How does a small protein grip a surface crowded with charged and polar groups? Water already serves those groups well, so a binder that covers them must offer something in return. Our target, the symmetrical bis(5'-nucleosyl)-tetraphosphatase from Bacillota, posed this problem with a site that mixed aspartates, lysines and histidines with aromatic and aliphatic side chains.

The target sequence was: MNINNYEYVKITEITGDIIVDIKNFLLENDKSKTLKHVIDVANTNSKIAKKYGLDENICIISAYLHDISTVIQPNDMLNYMYENNLFIDEAERKHSFLLHQRISRLIVKDFLGIDDELILSAIECHTTLKQNPSKYDMALFIADKISWDQEGVPPFYDIVIENLSISLEKACLSYINYIIDNNMILYPHSWIIEGKEYLNKELNIRQSK

The starting design, a minibinder of 70 residues, was: MVELEDLLTEEEHEEIEKRYERNREKYPGGEQAGAKVMAILLGPDFATFYDYSREEVIDAVADYLRRKRR

The two are predicted to dock like this:
């Protein structure tokens, strides 16, 4: 995705210091609340990385970058998908906000020149997860859900934290089950359904052994 | 003040209203309590995608639900 094609996006210098570059980019585009959010998610994902022996730098960078698509207007995200003949999930068509995770991947790759699939995959599915997720996919998915921008904690916080003490897979599944069981999804994306099915199958195999 | 109609399609906020009305008795704090639940339906990054706080989105949902009340 070439963000220079969007006149309303203010292009900032890319120095090679990714954290400095994304801070300047978000602030220049008037996204200060998004910047606060991605910093909070990065702090959470760093802690998860330490707990599970993941590369902290990958976790911090993917968290800083995961909402970069905030600079793109929702209708332009949908138009980009049509113009490039890209698949659109029925949930994405009805709730175009859900495209932001896939658009963020494209911007990170094409504008920032990042080719690390561990980073790109985690960003691509940070809202919905997907089937066969990497540990980095699961870490960012959880970090994003438990980083709360108001007083208190989200209603699923306790069940997610409890299962995060066991595994990334159980943490992800506990969140997904909570929001499905409590009817807390407006339009279910196929990726979250496929992710749930994959995680149930994986955990059932482990239990049967 | 952000208005929910500026963030969502007609289909989307009609679905929000429909789900709120089906579950109205579960929200003893009225539209504000219901709005906290309805904001979760929008997605965890919805507020930040529009560069709003979660509280601003909750208030926008609550305001919308109050305007639809007759």
């Amino acid at each position: 995705m070439n963000i220079n094609n969007y006149e309303y996006v203010k292009i900032t210098e890319i120095t090679g210091d990714i954290i400095v570059d994304i801070k300047n980019f978000l602030l220049e585009n008037d996204k200060s609340k998004t910047l606060k959010h991605v910093i909070d998610v990065a702090n959470t994902n760093s802690k998860i990385a330490k707990k599970y022996g993941l590369d902290e730098n990958i976790c911090i960078i993917s968290a800083y970058l995961h909402d970069i698509s905030t600079v793109i207007q929702p209708n332009d995200m949908l138009n980009y998908m049509y113009e490039n003949n890209l698949f659109i999930d029925e949930a994405e068509r009805k709730h175009s906000f859900l495209l932001h995770q896939r658009i963020s991947r494209l911007i990170v790759k094409d504008f920032l020149g990042i080719d690390d699939e561990l980073i790109l995959s985690a960003i691509e599915c940070h809202t919905t997860l997907k089937q066969n997720p990497s540990k980095y996919d699961m870490a960012l998915f959880i970090a994003d859900k438990i980083s709360w921008d108001q007083e208190g904690v989200p209603p699923f916080y306790d069940i997610v934290i409890e299962n995060l003490s066991i595994s990334l897979e159980k943490a992800c599944l506990s969140y997904i089950n909570y929001i499905i069981d409590n009817n807390m999804i407006l339009y279910p994306h196929s990726w979250i359904i496929e992710g749930k099915e994959y995680l149930n199958k994986e955990l059932n195999i482990r239990q049967s052994k | 003040m952000v208005e929910l109609e500026d963030l969502l399609t007609e289909e989307e906020h009609e679905e929000i209203e429909k789900r709120y009305e089906r579950n109205r008795e579960k929200y003893p704090g009225g539209e504000q309590a219901g709005a906290k639940v309805m904001a979760i339906l929008l997605g965890p990054d919805f507020a930040t995608f529009y560069d709003y706080s979660r509280e601003e989105v909750i208030d926008a949902v609550a305001d919308y639900l109050r305007r639809k009340r007759r």

All structures and outcomes here were predicted by a model, and none was tested experimentally. Each trial was compared with the baseline, meaning the best design up to that point.

## Trial 1: Positions 51 and 54

The first trial changed binder aspartate 51 to glutamate and arginine 54 to glutamine. Predicted binding improved, and the pair entered the baseline. Like the aspartate, Glu51 hydrogen-bonded to the backbone of target Ser32, Lys33 and Thr34, and to the Thr34 side chain. Gln54 stayed against target Gln150 but gave up the contacts with Trp148 and Asp149, while binder Thr48 gained a hydrogen bond to that aspartate. Because the substitutions came together, neither could claim the credit.

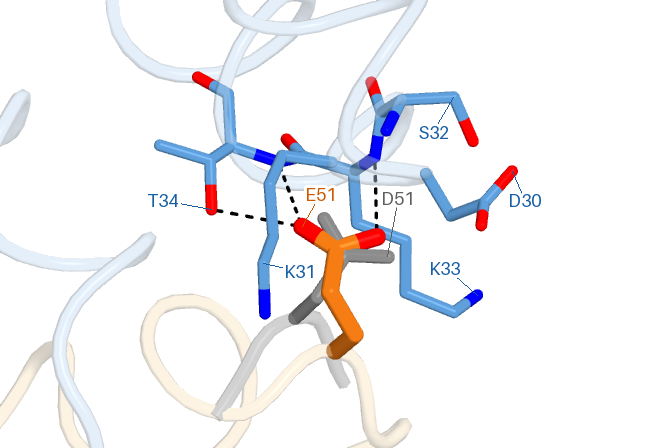
Aspartate 51 to glutamate beside target Asp30 through Thr34, with the old side chain gray, the new one orange and target residues blue. Only one of the repeated predictions is pictured each time, with dashes for its possible hydrogen bonds; some don't hold up in repeat predictions, and the text doesn't count them.

## Trial 2: Position 42

Changing leucine 42 to serine reduced predicted binding, so the baseline stood. Both residues hydrogen-bonded to target His95 through their backbone, which left the loss unexplained by contacts. Serine's lower helix propensity may have mattered in the binder's second helix.

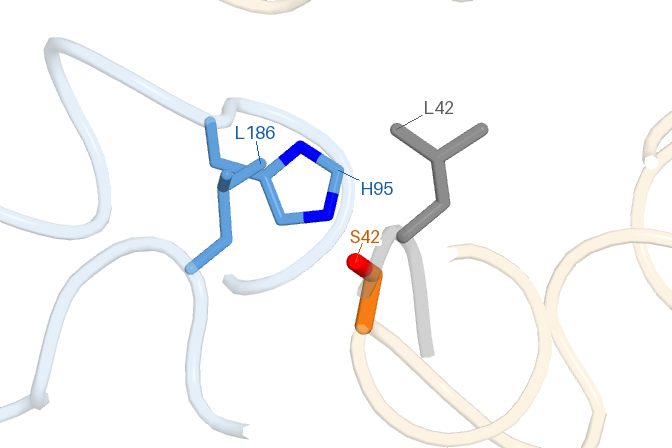
Leucine 42 to serine, with target His95 and Leu186.

## Trial 3: Positions 46 and 51

Next came phenylalanine 46 to leucine with glutamate 51 to proline, a pair that greatly underperformed in silico and was dropped. Phe46 had rested against target His95 and Phe97, and Glu51 had engaged target Lys31 through Thr34. The model could no longer place the binder reliably, and this trial alone could not apportion the blame.

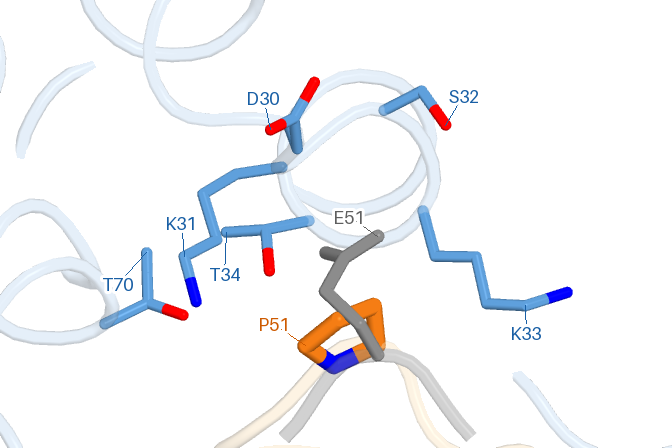
Glutamate 51 to proline, superimposed on the earlier design's pose, with target Asp30 through Thr34 and Thr70.

## Trial 4: Positions 48 and 54

With threonine 48 to aspartate and glutamine 54 to threonine, predicted affinity decreased sharply, and neither was kept. Asp48 hydrogen-bonded to target His37, and Thr54 to target Asp149. But where Thr48 had offered Asp149 a hydrogen bond, Asp48 presented another negative charge. Repulsion was a plausible cause, although neither substitution was tested alone.

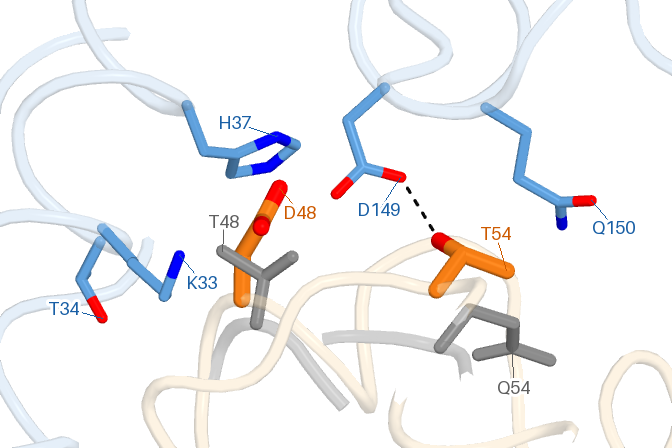
Threonine 48 to aspartate and glutamine 54 to threonine, with target His37, Asp149 and Gln150.

## Trial 5: Position 12

Glutamate 12 to alanine was superior by the score and was carried forward. In the binder's first helix, Glu12 had leaned on target Lys94 and His95, hydrogen-bonding to the latter. Alanine only grazed the target, but binder Thr9 now engaged Lys94, and the backbone of binder Glu11 bonded to target Tyr187. Trimming one side chain may have let its neighbors settle more favorably.

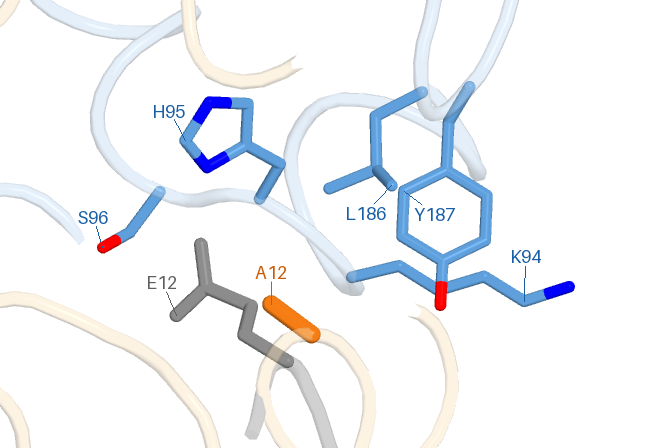
Glutamate 12 to alanine, with target Lys94, His95, Leu186 and Tyr187.

## Trial 6: Position 44

Proline 44 to histidine left predicted binding essentially unchanged, and proline stayed. This loop residue had touched target Trp148 and bonded through its backbone to Gln150. Histidine instead bonded to the backbone of target Asp144 and lay against Lys145 and Trp148, apparently an even trade.

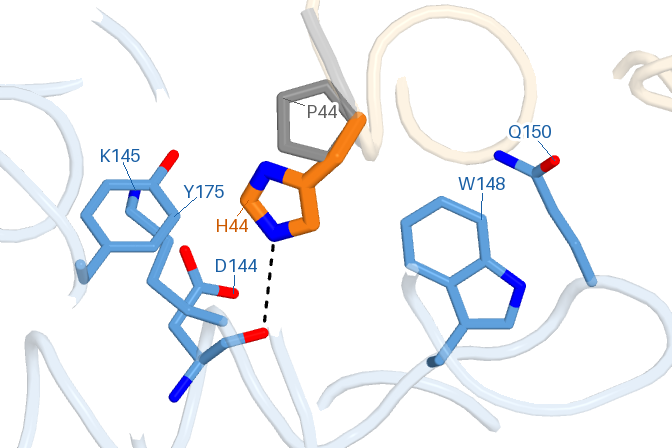
Proline 44 to histidine, with target Asp144, Lys145, Trp148 and Gln150.

## Trial 7: Position 51

Changing glutamate 51 to leucine greatly reduced predicted binding, and the variant was discarded. No dependable arrangement of the complex emerged. Target Ser32, Lys33 and Thr34 began a helix, where exposed backbone amides typically welcome a carboxylate. Leucine offered bulk but no side-chain hydrogen bond acceptor, which probably explained the loss.

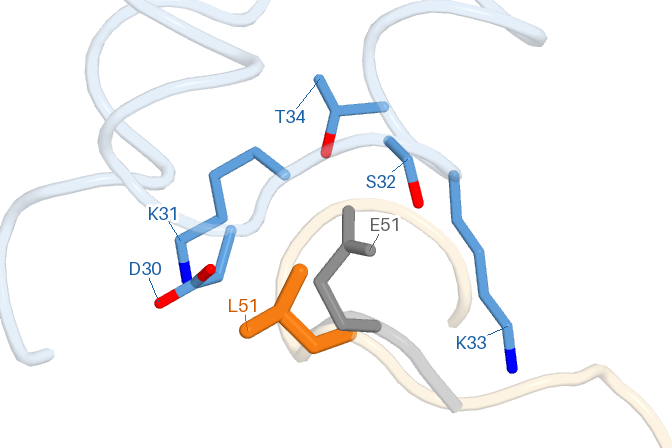
Glutamate 51 to leucine, with target Asp30 through Thr34.

## Trial 8: Position 49

Phenylalanine 49 to aspartate scored as far inferior, leaving the baseline in place. From the binder's third helix, the ring had nestled among target Asp67, Ser69, Thr70, Phe97 and His100. Aspartate preserved the Phe97 contact and the backbone bond to Thr70, but shed the remaining packing and brought a negative charge near Asp67. Both effects likely hurt.

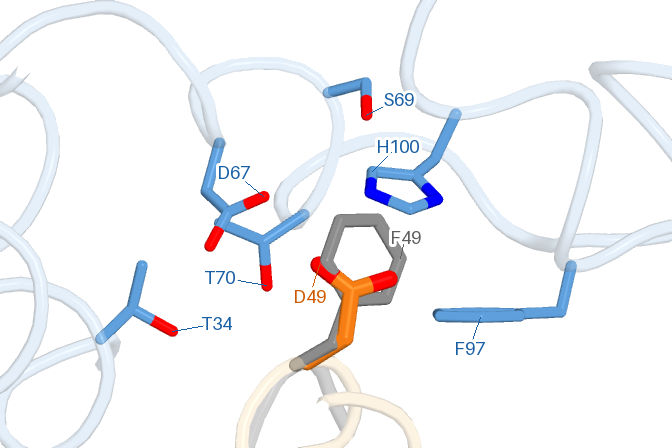
Phenylalanine 49 to aspartate, with target Asp67, Ser69, Thr70, Phe97 and His100.

## Trial 9: Position 19

After the substitution of arginine 19 to methionine, predicted affinity fell steeply, so arginine was retained. It had reached from the first helix to hydrogen-bond with the backbone of target Ile185 and Leu186, while lying against the leucine. Methionine merely brushed Leu186. The loop's carbonyls presumably needed a donor that methionine could not supply.

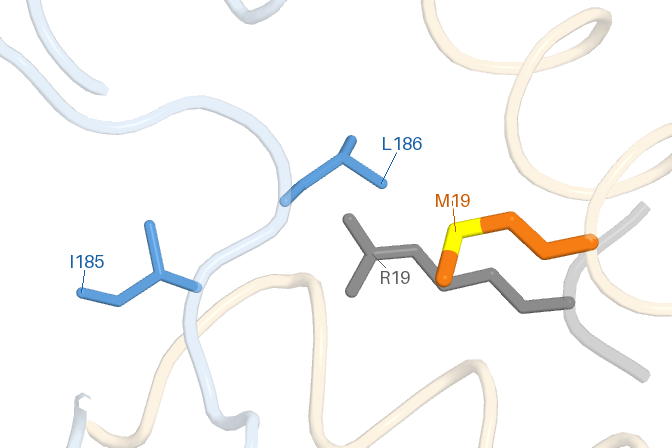
Arginine 19 to methionine, with target Ile185 and Leu186.

## Trial 10: Position 45

Aspartate 45 to glutamate performed about as well as the baseline in silico and was not adopted. The longer side chain added a hydrogen bond to target His100 and contact with Asp144, while binder Pro44 lost its bond to target Gln150. Both acids sat near target Asp67 and Asp144, so any repulsion probably persisted.

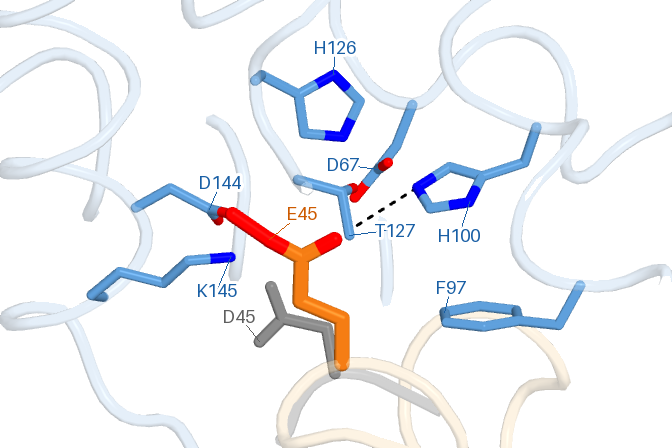
Aspartate 45 to glutamate, with target Asp67, His100 and Asp144.

## Trial 11: Position 49

Phenylalanine 49 to tyrosine made no appreciable difference to predicted binding, and phenylalanine remained. Tyrosine kept the ring's packing and added hydrogen bonds to target Ser69 and the backbone of Ser69 and Thr70. Those bonds may only have repaid the cost of taking a hydroxyl out of water.

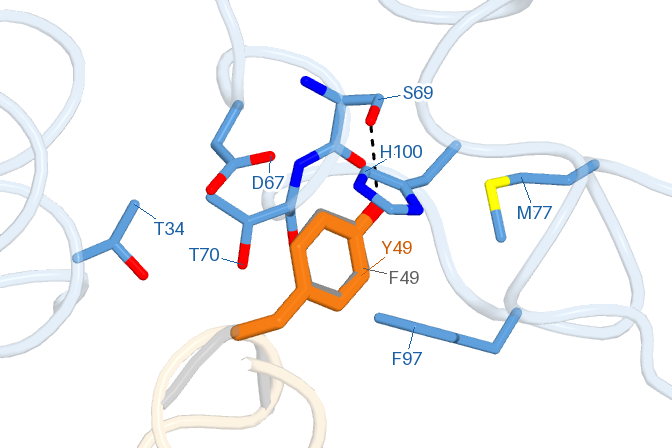
Phenylalanine 49 to tyrosine, with target Ser69, Thr70, Phe97 and His100.

## Trial 12: Position 46

Phenylalanine 46 to glutamate underperformed by a wide margin in silico and was set aside. Glutamate still touched target His95 and Phe97, and even hydrogen-bonded to His95. Elsewhere, though, binder Glu11 lost a salt bridge to target Arg93, and binder Leu42 and Pro44 lost backbone bonds. A carboxylate seemed a poor replacement for a ring against this aromatic patch.

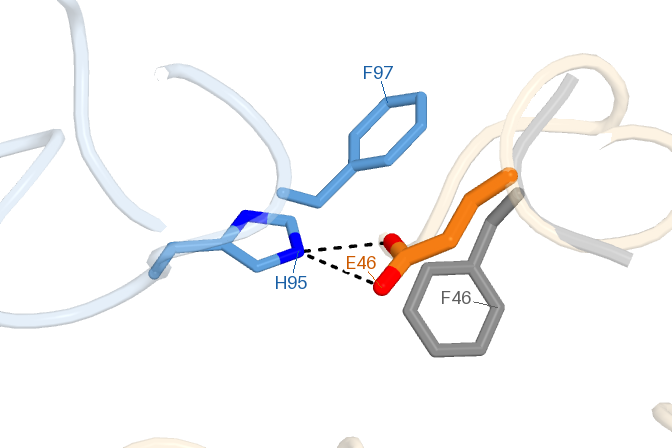
Phenylalanine 46 to glutamate, with target His95 and Phe97.

## Trial 13: Position 51

Glutamate 51 to proline, now on its own, sharply reduced predicted binding and was rejected. The model found no convincing placement, consistent with proline being unable to replace the carboxylate's bonds to target Ser32 through Thr34. Proline was thus enough to produce a loss like that in trial 3, leaving the effect of binder Leu46 unknown.

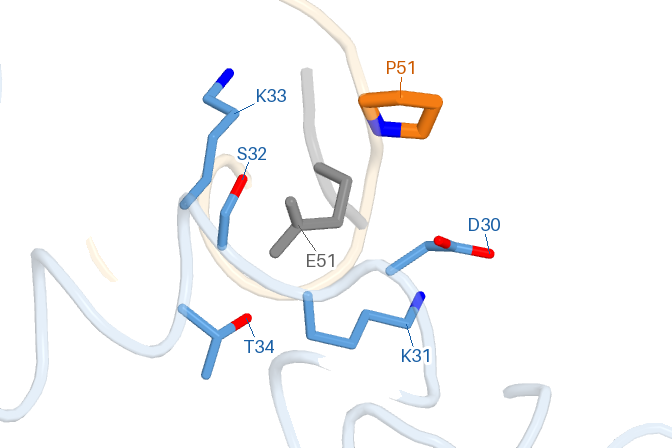
Glutamate 51 to proline, with target Asp30 through Thr34.

## Trial 14: Position 13

With histidine 13 to alanine, predicted affinity increased, giving a new baseline. Neither residue consistently touched the target. However, binder Ile16 gained contact with target Leu186, and binder Asp45 was no longer close to target Asp67. The benefit was probably indirect, perhaps through alanine stabilizing or repositioning the first helix.

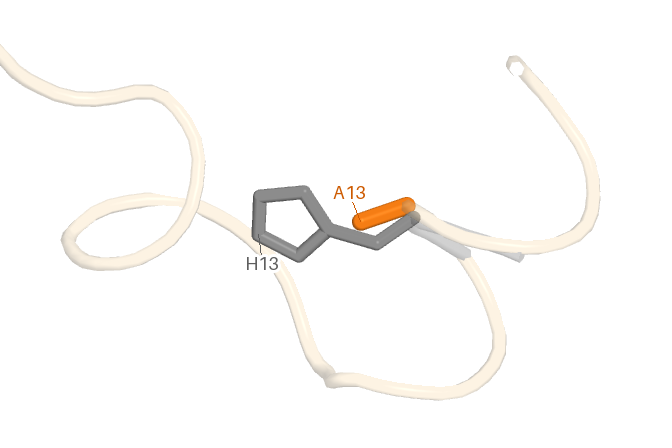
Histidine 13 to alanine, with no target residue near enough to draw.

## Trial 15: Position 8

Leucine 8 to tyrosine was inferior by the score and went no further. This loop leucine had only skimmed target His95, and tyrosine found no lasting partner. Binder Val2 gained contact with target Pro74, but the backbone bond between binder Leu41 and target Leu186 disappeared, suggesting a disturbance beyond the substituted site.

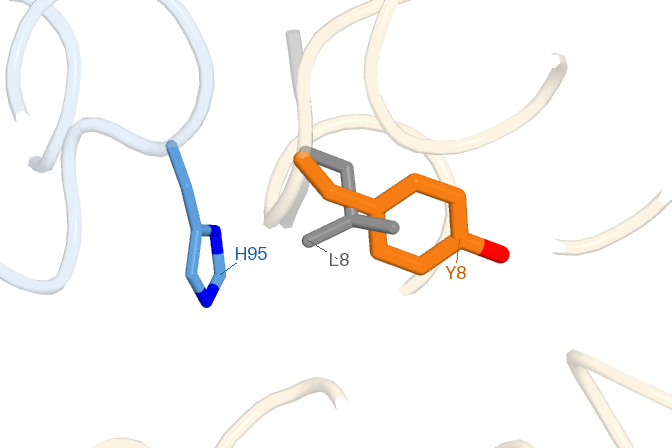
Leucine 8 to tyrosine, with target His95.

## Trial 16: Position 51

Glutamate 51 to alanine brought a large decrease in predicted affinity, so glutamate stayed. Without the carboxylate that had met target Ser32 through Thr34, the binder's position was again uncertain. Small, bulky and rigid replacements had now all fared poorly, pointing to the missing acid as the common cause.

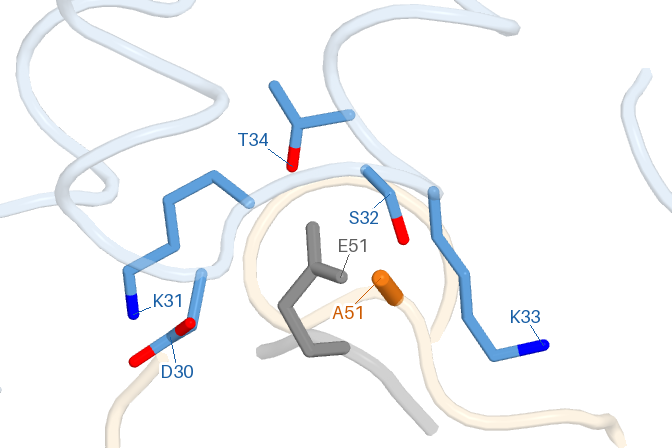
Glutamate 51 to alanine, superimposed on the earlier design's pose, with target Asp30 through Thr34.

## Trial 17: Position 52

Tyrosine 52 to histidine left predicted binding about level, and the baseline held. Tyrosine had made no persistent target contact, and histidine scarcely reached target Lys33. Binder Asp45 came near the negative charge of target Asp149, without evident net cost.

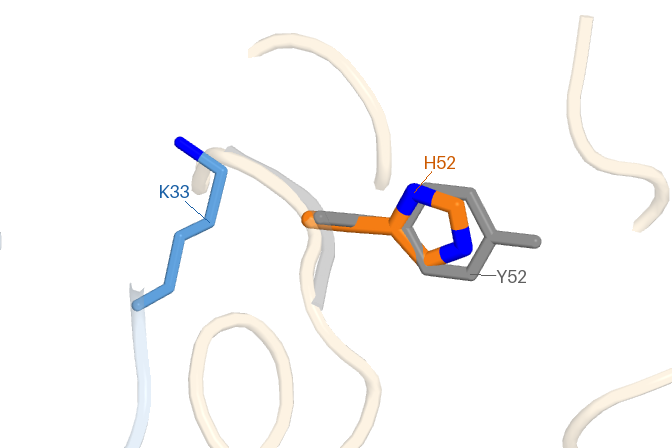
Tyrosine 52 to histidine, with target Lys33.

## The design and its lessons

The best design came from trial 14 and far outperformed the start in silico, with a confidently predicted interface. It carried glutamate 12 to alanine, histidine 13 to alanine, aspartate 51 to glutamate and arginine 54 to glutamine.

Its sequence was: MVELEDLLTEEAAEEIEKRYERNREKYPGGEQAGAKVMAILLGPDFATFYEYSQEEVIDAVADYLRRKRR

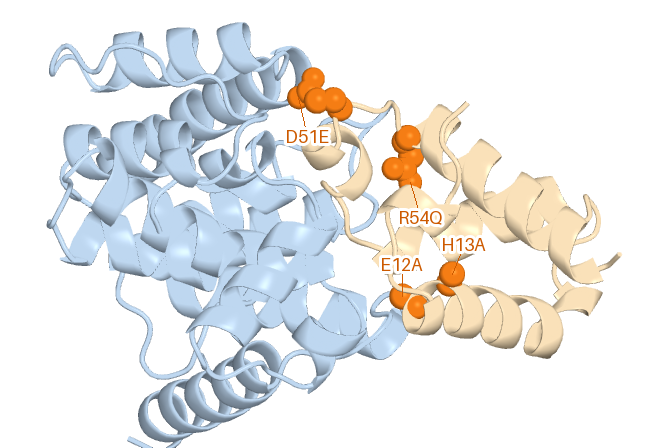
The final complex, with the target pale blue, the binder pale orange and side chains that differ from the start as orange spheres.

So what did this target want? The predictions favored a carboxylate at binder position 51, facing the helix that began at target Ser32, and an arginine at binder position 19 to bond with the backbone around target Leu186. They favored aromatic rings at binder positions 46 and 49, both against target Phe97, with phenylalanine or tyrosine serving at 49. In supporting roles, they preferred alanines at binder positions 12 and 13 and leucines at 8 and 42.

Additional hydrogen bonds did not by themselves improve predicted binding. The substitutions to avoid were those that made binder position 19 or 51 nonpolar, exchanged either aromatic ring for an acid or, less certainly, put an acid at binder position 48 beside target Asp149.